# Editing a minibinder against a transglycosylase SLT domain-containing protein

The target is a transglycosylase SLT domain-containing protein from Paraphotobacterium marinum.

Target sequence: MTLLFLALMLSFHADAKSKHFYSSYYEIHQFKSSLAKHEYSAKKITYYLKRRKLPKSFIIIPYIESNFNNYARSRKGARGMWQLMPFTARLMGIQVNRHRDDRINFARSTHAALKYIQNLYYYYHGNDILVVAAYNAGKGRVDSTLKKIHGYHSGRKETQFMLDLPRETQRYVGRYKVLKTYVDSRYFKI

Starting binder: DDDDRNKLIEEFIIAIIQFEEDIKNNPDSSDEGRRALAEMVKLLVIVIQTGSEEAAERLKKLIDQI

Computed backbone of the complex, before any changes:
């Protein structure tokens, strides 16, 4: 048990407004632990992100989606480390059928997922918040939400945009933003 | 605003997590390191609870020293 963990726990029992920062501490600690446990996968993904000129912070996506678990499955049919839906996976050029599901193959699913992410990144003009929101909520939902918000810019009206998204997507983007602070820090070594 | 403040506090949390790990991973670490850690944690709690700019400046200086 760390001194920081204990101090934050004691502080948060005394101050409900501090619960956010206990959550941030917990999320950062869990992400660091997961990166260490899946070091090979994390290093490969970071390398592929660099090769595609994508932000290194997109390493957060497979953490949130599956905790880097190649065999994860959702109730709605998403599968693998990247939690690709069958249609998206096939569109990105990997096999999903009764005999073969490339979504559980690290190399093939990573290539497919990064191709999809790269397409979103280009479409949203390098706005990683919109990319991450679309990864979770779907491009159609993000686009319809943006149409309701006149004058959206990077950083402007982001709160209004977030409030108009499904609660699951708000939580997803919130987790991404906390962890991006860590990934962009001098302390990220992957 | 609140987003900028939250990001600053998150940066402090990250720095303190790393410093605590560095102490634990270096068994030769001195009592000076542990005392510095305790001070950083106390200042972080003050910043979270009160928003003290003085506590934040002191915490930043301690982090920059390591």
């Amino acid at each position: 048990m760390t001194l920081l963990f204990l101090a934050l726990m004691l502080s948060f029992h005394a101050d409900a407004k501090s619960k956010h920062f206990y959550s941030s501490y917990y999320e950062i600690h869990q992400f660091k632990s997961s990166l260490a446990k899946h070091e090979y996968s994390a290093k490969k993904i970071t390398y592929y992100l660099k090769r595609r000129k994508l932000p290194k912070s997109f390493i957060i996506i497979p953490y949130i989606e599956s905790n880097f678990n190649n065999y994860a499955r959702s109730r709605k049919g998403a599968r693998g480390m990247w939690q690709l839906m069958p249609f998206t996976a096939r569109l990105m050029g990997i096999q999903v059928n009764r005999h073969r599901d490339d979504r559980i193959n690290f190399a093939r699913s990573t290539h497919a997922a990064l191709k999809y992410i790269q397409n979103l990144y280009y479409y949203y003009h390098g706005n990683d918040i919109l990319v991450v929101a679309a990864y979770n909520a779907g491009k159609g939902r993000v686009d319809s939400t943006l149409k309701k918000i006149h004058g959206y810019h990077s950083g402007r009206k982001e709160t209004q945009f977030m409030l108009d998204l499904p609660r699951e997507t708000q939580r997803y983007v919130g987790r991404y933003k906390v962890l991006k602070t860590y990934v962009d820090s001098r302390y990220f070594k992957i | 605003d609140d987003d900028d403040r939250n990001k600053l506090i998150e940066e402090f949390i990250i720095a303190i997590i790393q410093f605590e790990e560095d102490i634990k991973n270096n068994p030769d670490s001195s009592d000076e390191g542990r005392r510095a850690l305790a001070e950083m944690v106390k200042l972080l709690v003050i910043v979270i609870q009160t928003g003290s700019e003085e506590a934040a400046e002191r915490l930043k200086k301690l982090i920059d020293q390591i």

Every structure here is modelled, and every verdict on binding comes from a predicted score for the interface, not a measurement.

The 66-residue binder lays its first helix across target F21, Y25, I28, V178, T181, Y182 and Y187, largely through isoleucines 9, 13, 14 and 17. Its second helix meets target L3, L4 and F21. Binder E10, Q18, E20 and E21 add polar links.

## 1. E10Q/L37A

Binder E10 hydrogen-bonds to target H20 and rests against V178, while binder L37 covers target L3. The mutant is inferior by the score. Q10 lies against target V178 and T181 without the hydrogen bond, and A37 hardly reaches L3. Either loss could be responsible.

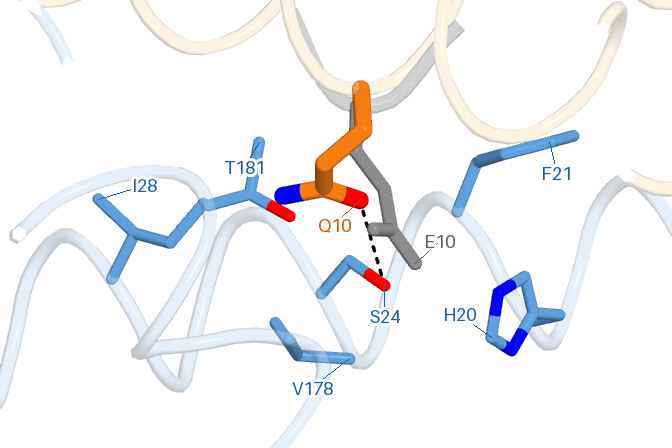
E10Q near target H20, V178 and T181, with the old side chain gray, the new one orange and target residues blue. Throughout, dashed lines are the polar contacts of just the one model drawn; the text follows the consensus of the predictions, so the two can differ.

## 2. K24Q/V41I

Binder K24 grazes target T2, and V41 sits against target L3 and L4. The score is essentially unmoved. Both replacements keep the same contacts, suggesting that position 41 has room for an extra methyl group but little use for it.

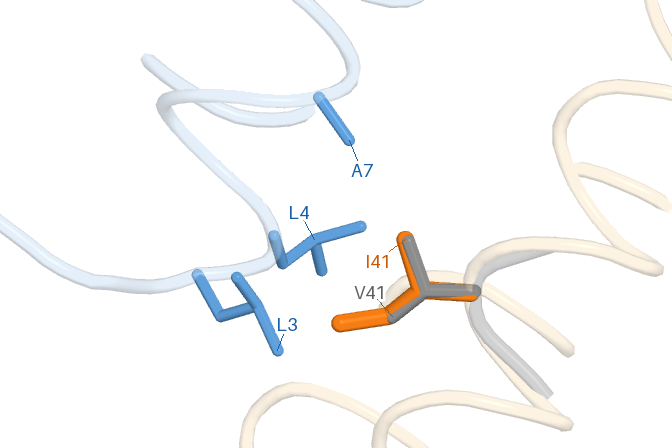
V41I beside target L3, L4 and A7.

## 3. I13H/A38R

Binder I13 nestles against target F21 and Y25, and A38 skims target L3. This pair is computed to be strongly unfavorable. The binder can no longer be placed reliably, leaving no contacts to interpret. Polar histidine or bulky, charged arginine may disrupt these greasy patches.

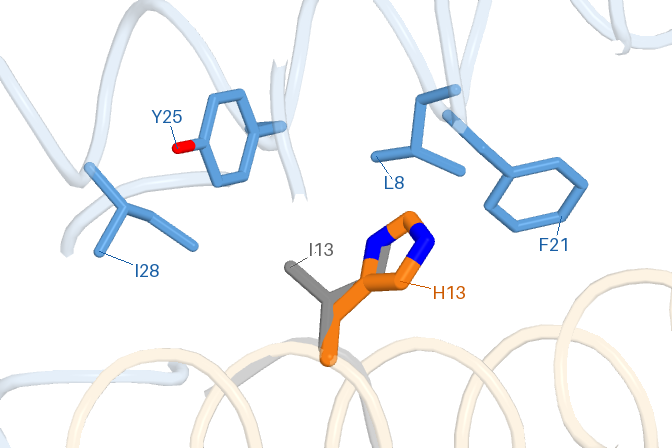
I13H among target F21, Y25 and I28.

## 4. K7R/E11D/E20R

Binder K7 and E11 brush target T181, while E20 hydrogen-bonds to target T2 and the L3 backbone. By the score, the mutant is far inferior, and its placement is uncertain. Arginine cannot accept hydrogen bonds as glutamate does, making E20R a plausible but unisolated cause.

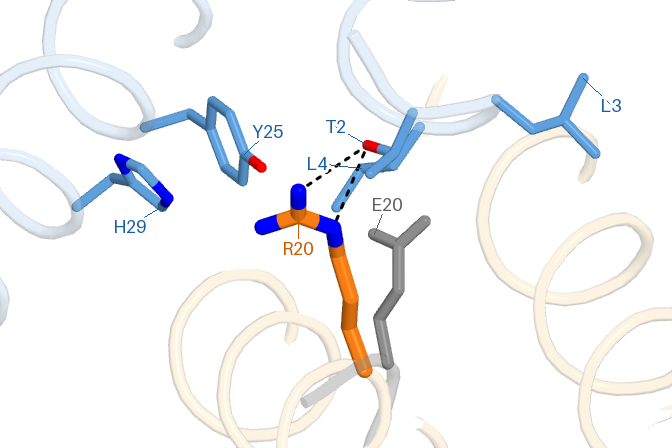
E20R near target T2, L3 and H29.

## 5. E10K/V41A

Binder E10 contacts target H20 and V178, and V41 spans target L3 and L4. The edits are computed to be highly unfavorable. K10 leans on target H20 and F21 without the hydrogen bond or V178 contact, and A41 keeps only target L4. These losses apparently outweigh a new hydrogen bond from binder E20 to target Y25.

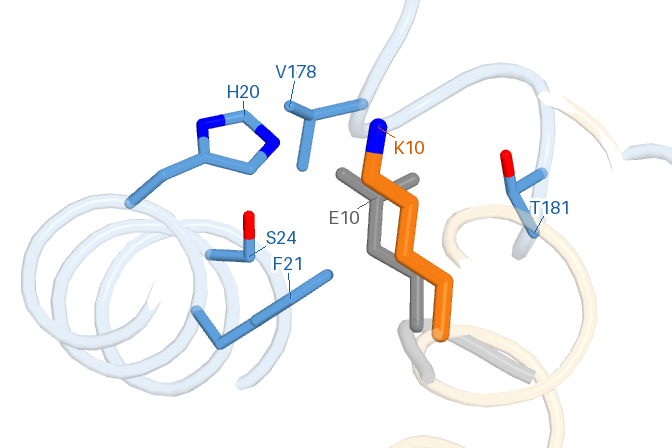
E10K with target H20, F21 and V178.

## 6. N6S/E20W/V41W

Binder N6 touches target F21, E20 bonds to target T2 and L3, and V41 meets target L3 and L4. The score rates this mutant inferior. S6 keeps its contact, W20 touches target T2, L3 and H29, and W41 spreads over target L3, L6, A7, L10 and Y25. The wider coverage may not repay the lost hydrogen bonds.

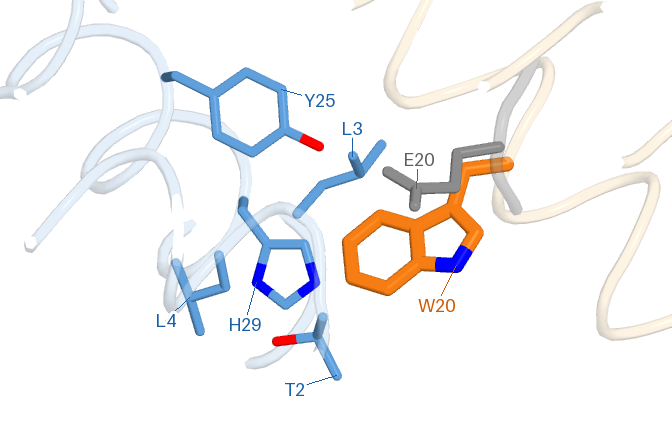
E20W beside target T2, L3 and H29.

## 7. D4A/E10L/A36K

Binder D4 and A36 have no lasting target contact, whereas E10 bonds to target H20 and touches V178. The mutant is superior by the score, and all three edits enter the working design. L10 fits against target F21, V178 and T181, while A4 and K36 stay off the interface. Leucine probably suits this largely nonpolar patch better than a charge does, though the other edits may contribute.

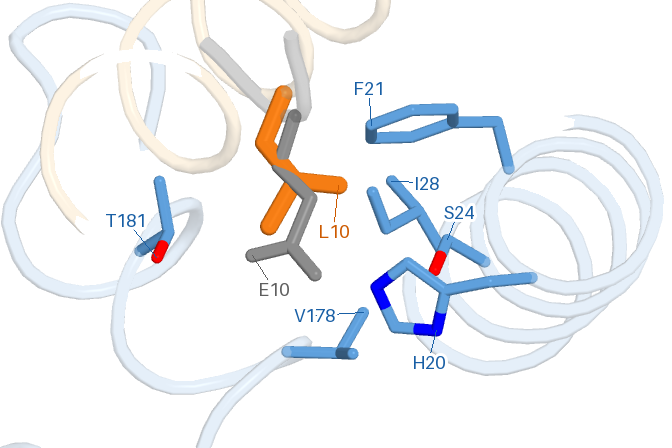
E10L among target F21, V178 and T181.

## 8. I13H/I14V/E21F

Binder I13 touches target F21 and Y25, I14 meets target I28, T181, Y182 and Y187, and E21 forms a salt bridge with target K32. The combination is computed to be unfavorable. H13 hydrogen-bonds to the target F21 backbone, V14 keeps its neighbors, and the new phenylalanine lies along target H29, K32 and S33. Burying histidine or losing the salt bridge could explain the decline.

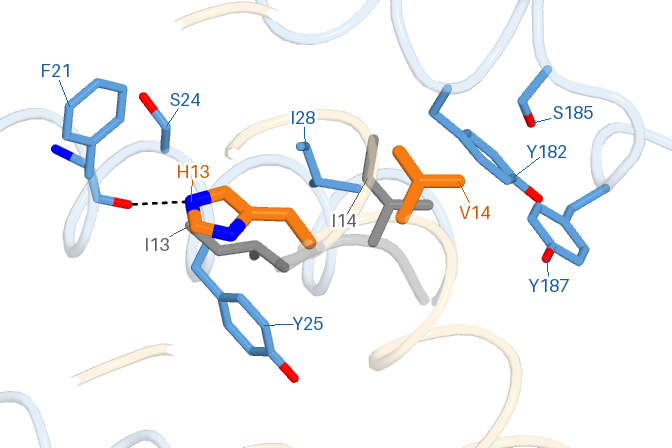
I14V and I13H with target F21, Y25, I28 and Y187.

## 9. D28N/V41I/Q49K

Binder D28 lies in a loop off the interface, V41 touches target L3 and L4, and Q49 grazes target S11 and A14. The mutant scores about level with the working design, which stays. I41 keeps the same partners, and binder K49, V45 and I48 reach target F12, evidently to little net effect.

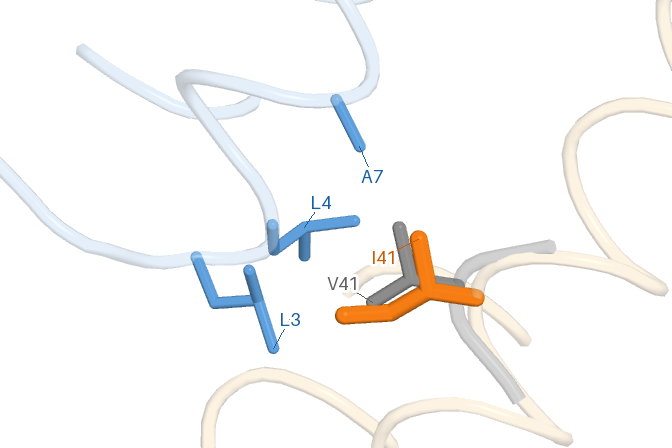
V41I next to target L3, L4 and A7.

## 10. E11L/K24F

Binder E11 skims target T181, and K24 now has no steady partner. The score shows no real difference, and neither edit is kept. L11 settles against target T181, perhaps too near the rim to matter, while F24 remains unengaged.

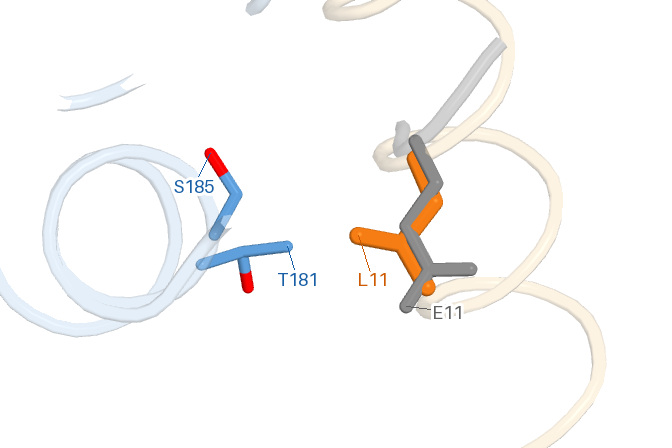
E11L near target T181 and S185.

## 11. I17M/G33D

Binder I17 sits among target Y25, I28 and K32, and G33 makes no lasting contact. The pair is computed to be favorable and joins the working design. M17 keeps those three neighbors, D33 stays clear, and binder Q18 loses its hydrogen bond to target K32. The contacts do not explain the gain. Flexible methionine may fit better, or replacing glycine may steady the second helix.

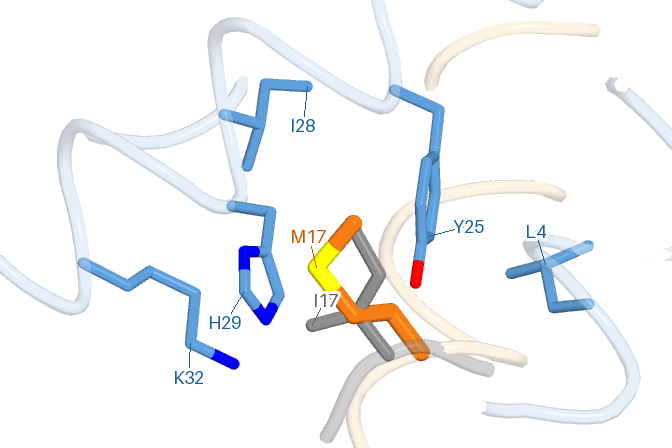
I17M among target Y25, I28 and K32.

## 12. L10Q/I16Q/E20D

Binder L10 now touches target I28, V178 and T181, I16 covers target L4, and E20 bonds to target T2 and L3. The result is far inferior by the score. The binder shifts: Q10 hydrogen-bonds to target H20 and T181, Q16 moves to target F5, and D20 only brushes target M1. Aspartate may be too short to hold the original bonds, and both glutamines sacrifice hydrophobic surface.

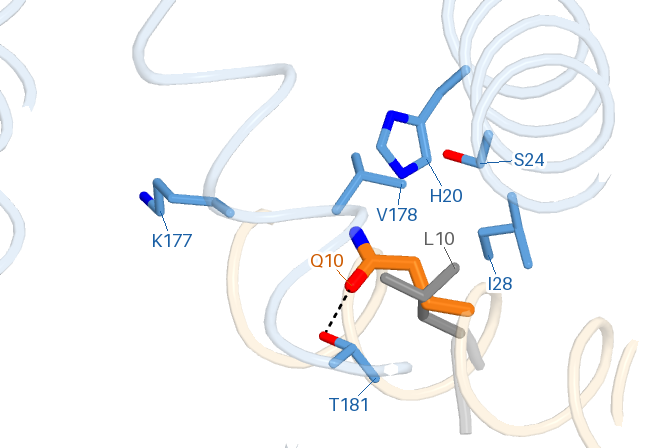
L10Q with target H20, V178 and T181.

## 13. L8Q/I14V

Binder L8 is off the interface, while I14 meets target I28, T181, Y182 and Y187. The score holds roughly steady, and the working design is unchanged. V14 loses only target I28, so a slightly smaller hydrophobic residue seems tolerable here.

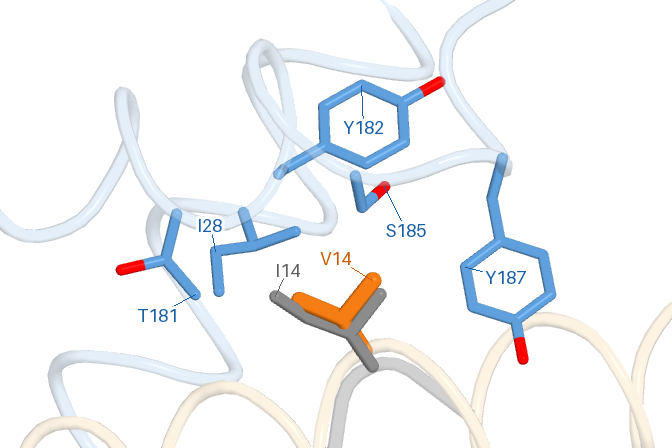
I14V beside target I28, Y182 and Y187.

## 14. I16T/M17I

Binder I16 rests on target L4, and M17 on target Y25, I28 and K32. These edits are computed to be unfavorable. T16 loses its contact, while I17 keeps the same partners and binder Q18 regains its bond to target K32. Uncovering target L4, giving up methionine, or both may account for the cost.

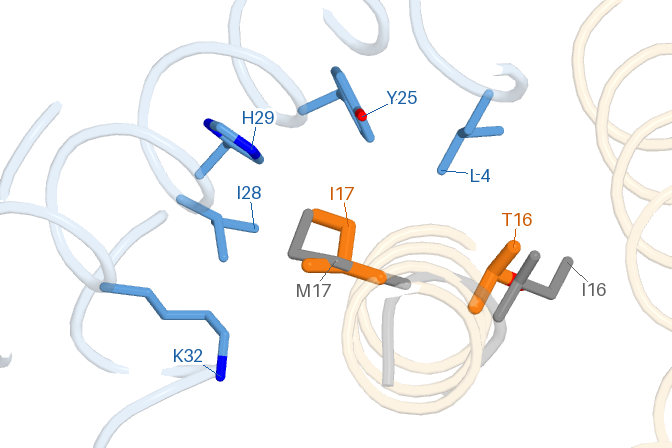
M17I and I16T near target L4, Y25, I28 and K32.

## 15. L37R/Q49V

Binder L37 covers target L3, and Q49 lightly touches target S11, A14, D15 and S18. By the score this is a near tie, and the edits are set aside. R37 still contacts target L3, plausibly through its hydrocarbon stem, and V49 only grazes target A14 and D15.

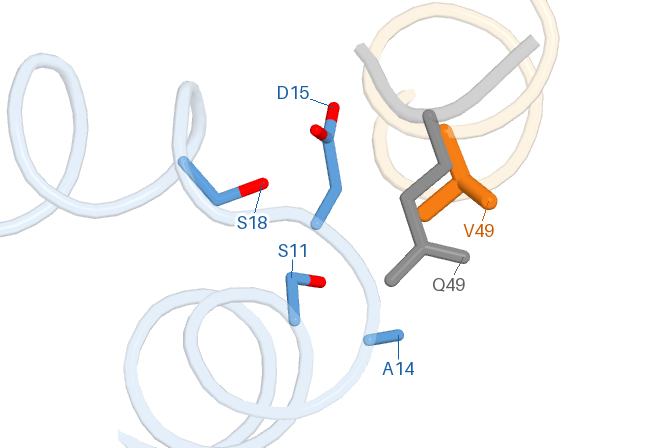
Q49V with target S11, A14, D15 and S18.

## 16. L10N/A15P

Binder L10 lies against target I28, V178 and T181, and A15 against target Y187. The score marks the mutant as greatly inferior. N10 scarcely reaches target T181 and S185, while P15 keeps its contact. Asparagine probably leaves the patch unfilled, and proline, lacking a backbone NH, may distort the main helix.

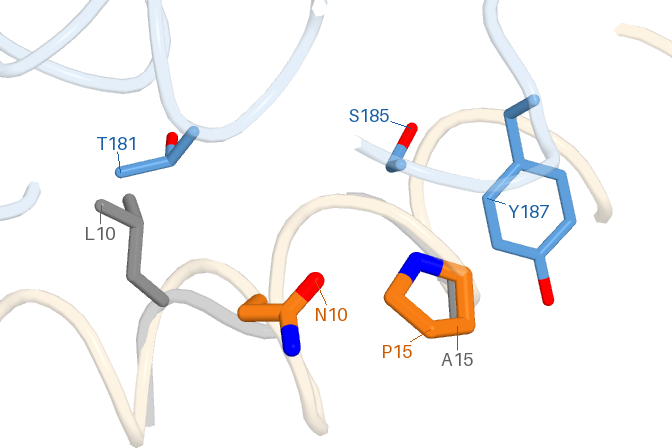
L10N and A15P near target T181, S185 and Y187, with the old binder overlaid on the new pose.

## 17. I9W/I14M/Q49S

Binder I9 touches target F21, I14 meets target I28, T181, Y182 and Y187, and Q49 makes only glancing contacts. Together the edits are computed to be unfavorable. W9 adds target K17, M14 adds target S185, and S49 disengages. Binder L10 loses target V178, hinting that the larger side chains disturb nearby packing.

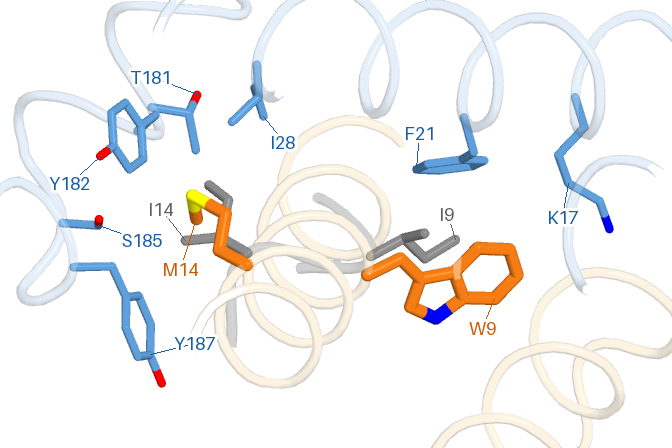
I14M and I9W with target K17, F21, S185 and Y187.

## 18. I9V/I14V/M17L

Binder I9 contacts target F21, I14 the patch including target I28 and Y187, and M17 target Y25, I28 and K32. This mutant comes out inferior by the score. V9 keeps its contact, V14 loses target I28, and L17 trades target K32 for H29. Since I14V is tolerated in mutant 13, suspicion falls on positions 9 and 17, or on the combined trimming.

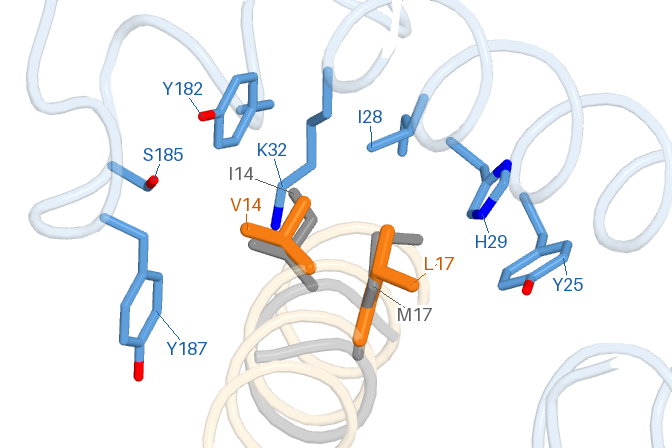
I14V and M17L among target Y25, I28, H29, K32 and Y187.

## The final design and what the target wants

The best design is mutant 11, which carries D4A/E10L/I17M/G33D/A36K. It is far superior to the start by the score, and its interface is predicted with confidence.

Final binder: DDDARNKLILEFIIAIMQFEEDIKNNPDSSDEDRRKLAEMVKLLVIVIQTGSEEAAERLKKLIDQI

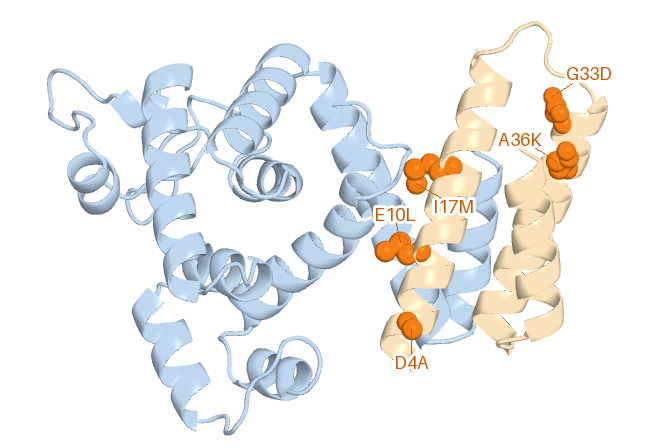
The final complex, with the target pale blue, the binder pale orange and side chains changed from the start as orange spheres.

The predictions favor an unbroken first helix with a stripe of medium-sized hydrophobic side chains. Binder I9 and I13 cover target F21, L10 meets target V178 and T181, I14 meets target Y182 and Y187, I16 covers target L4, and M17 lies against target Y25 and I28. At one end, they favor keeping two glutamates: binder E20 to hydrogen-bond with target T2 and the L3 backbone, and binder E21 to pair with target K32. On the second helix, valine or isoleucine at 41 suits target L3 and L4, while positions 37 and 49 allow some variety.

Because the edits come in groups, these individual preferences are inferences. The predictions argue against polar residues in the stripe, proline within the helix, replacing E20, and adding bulk merely to touch more of the target.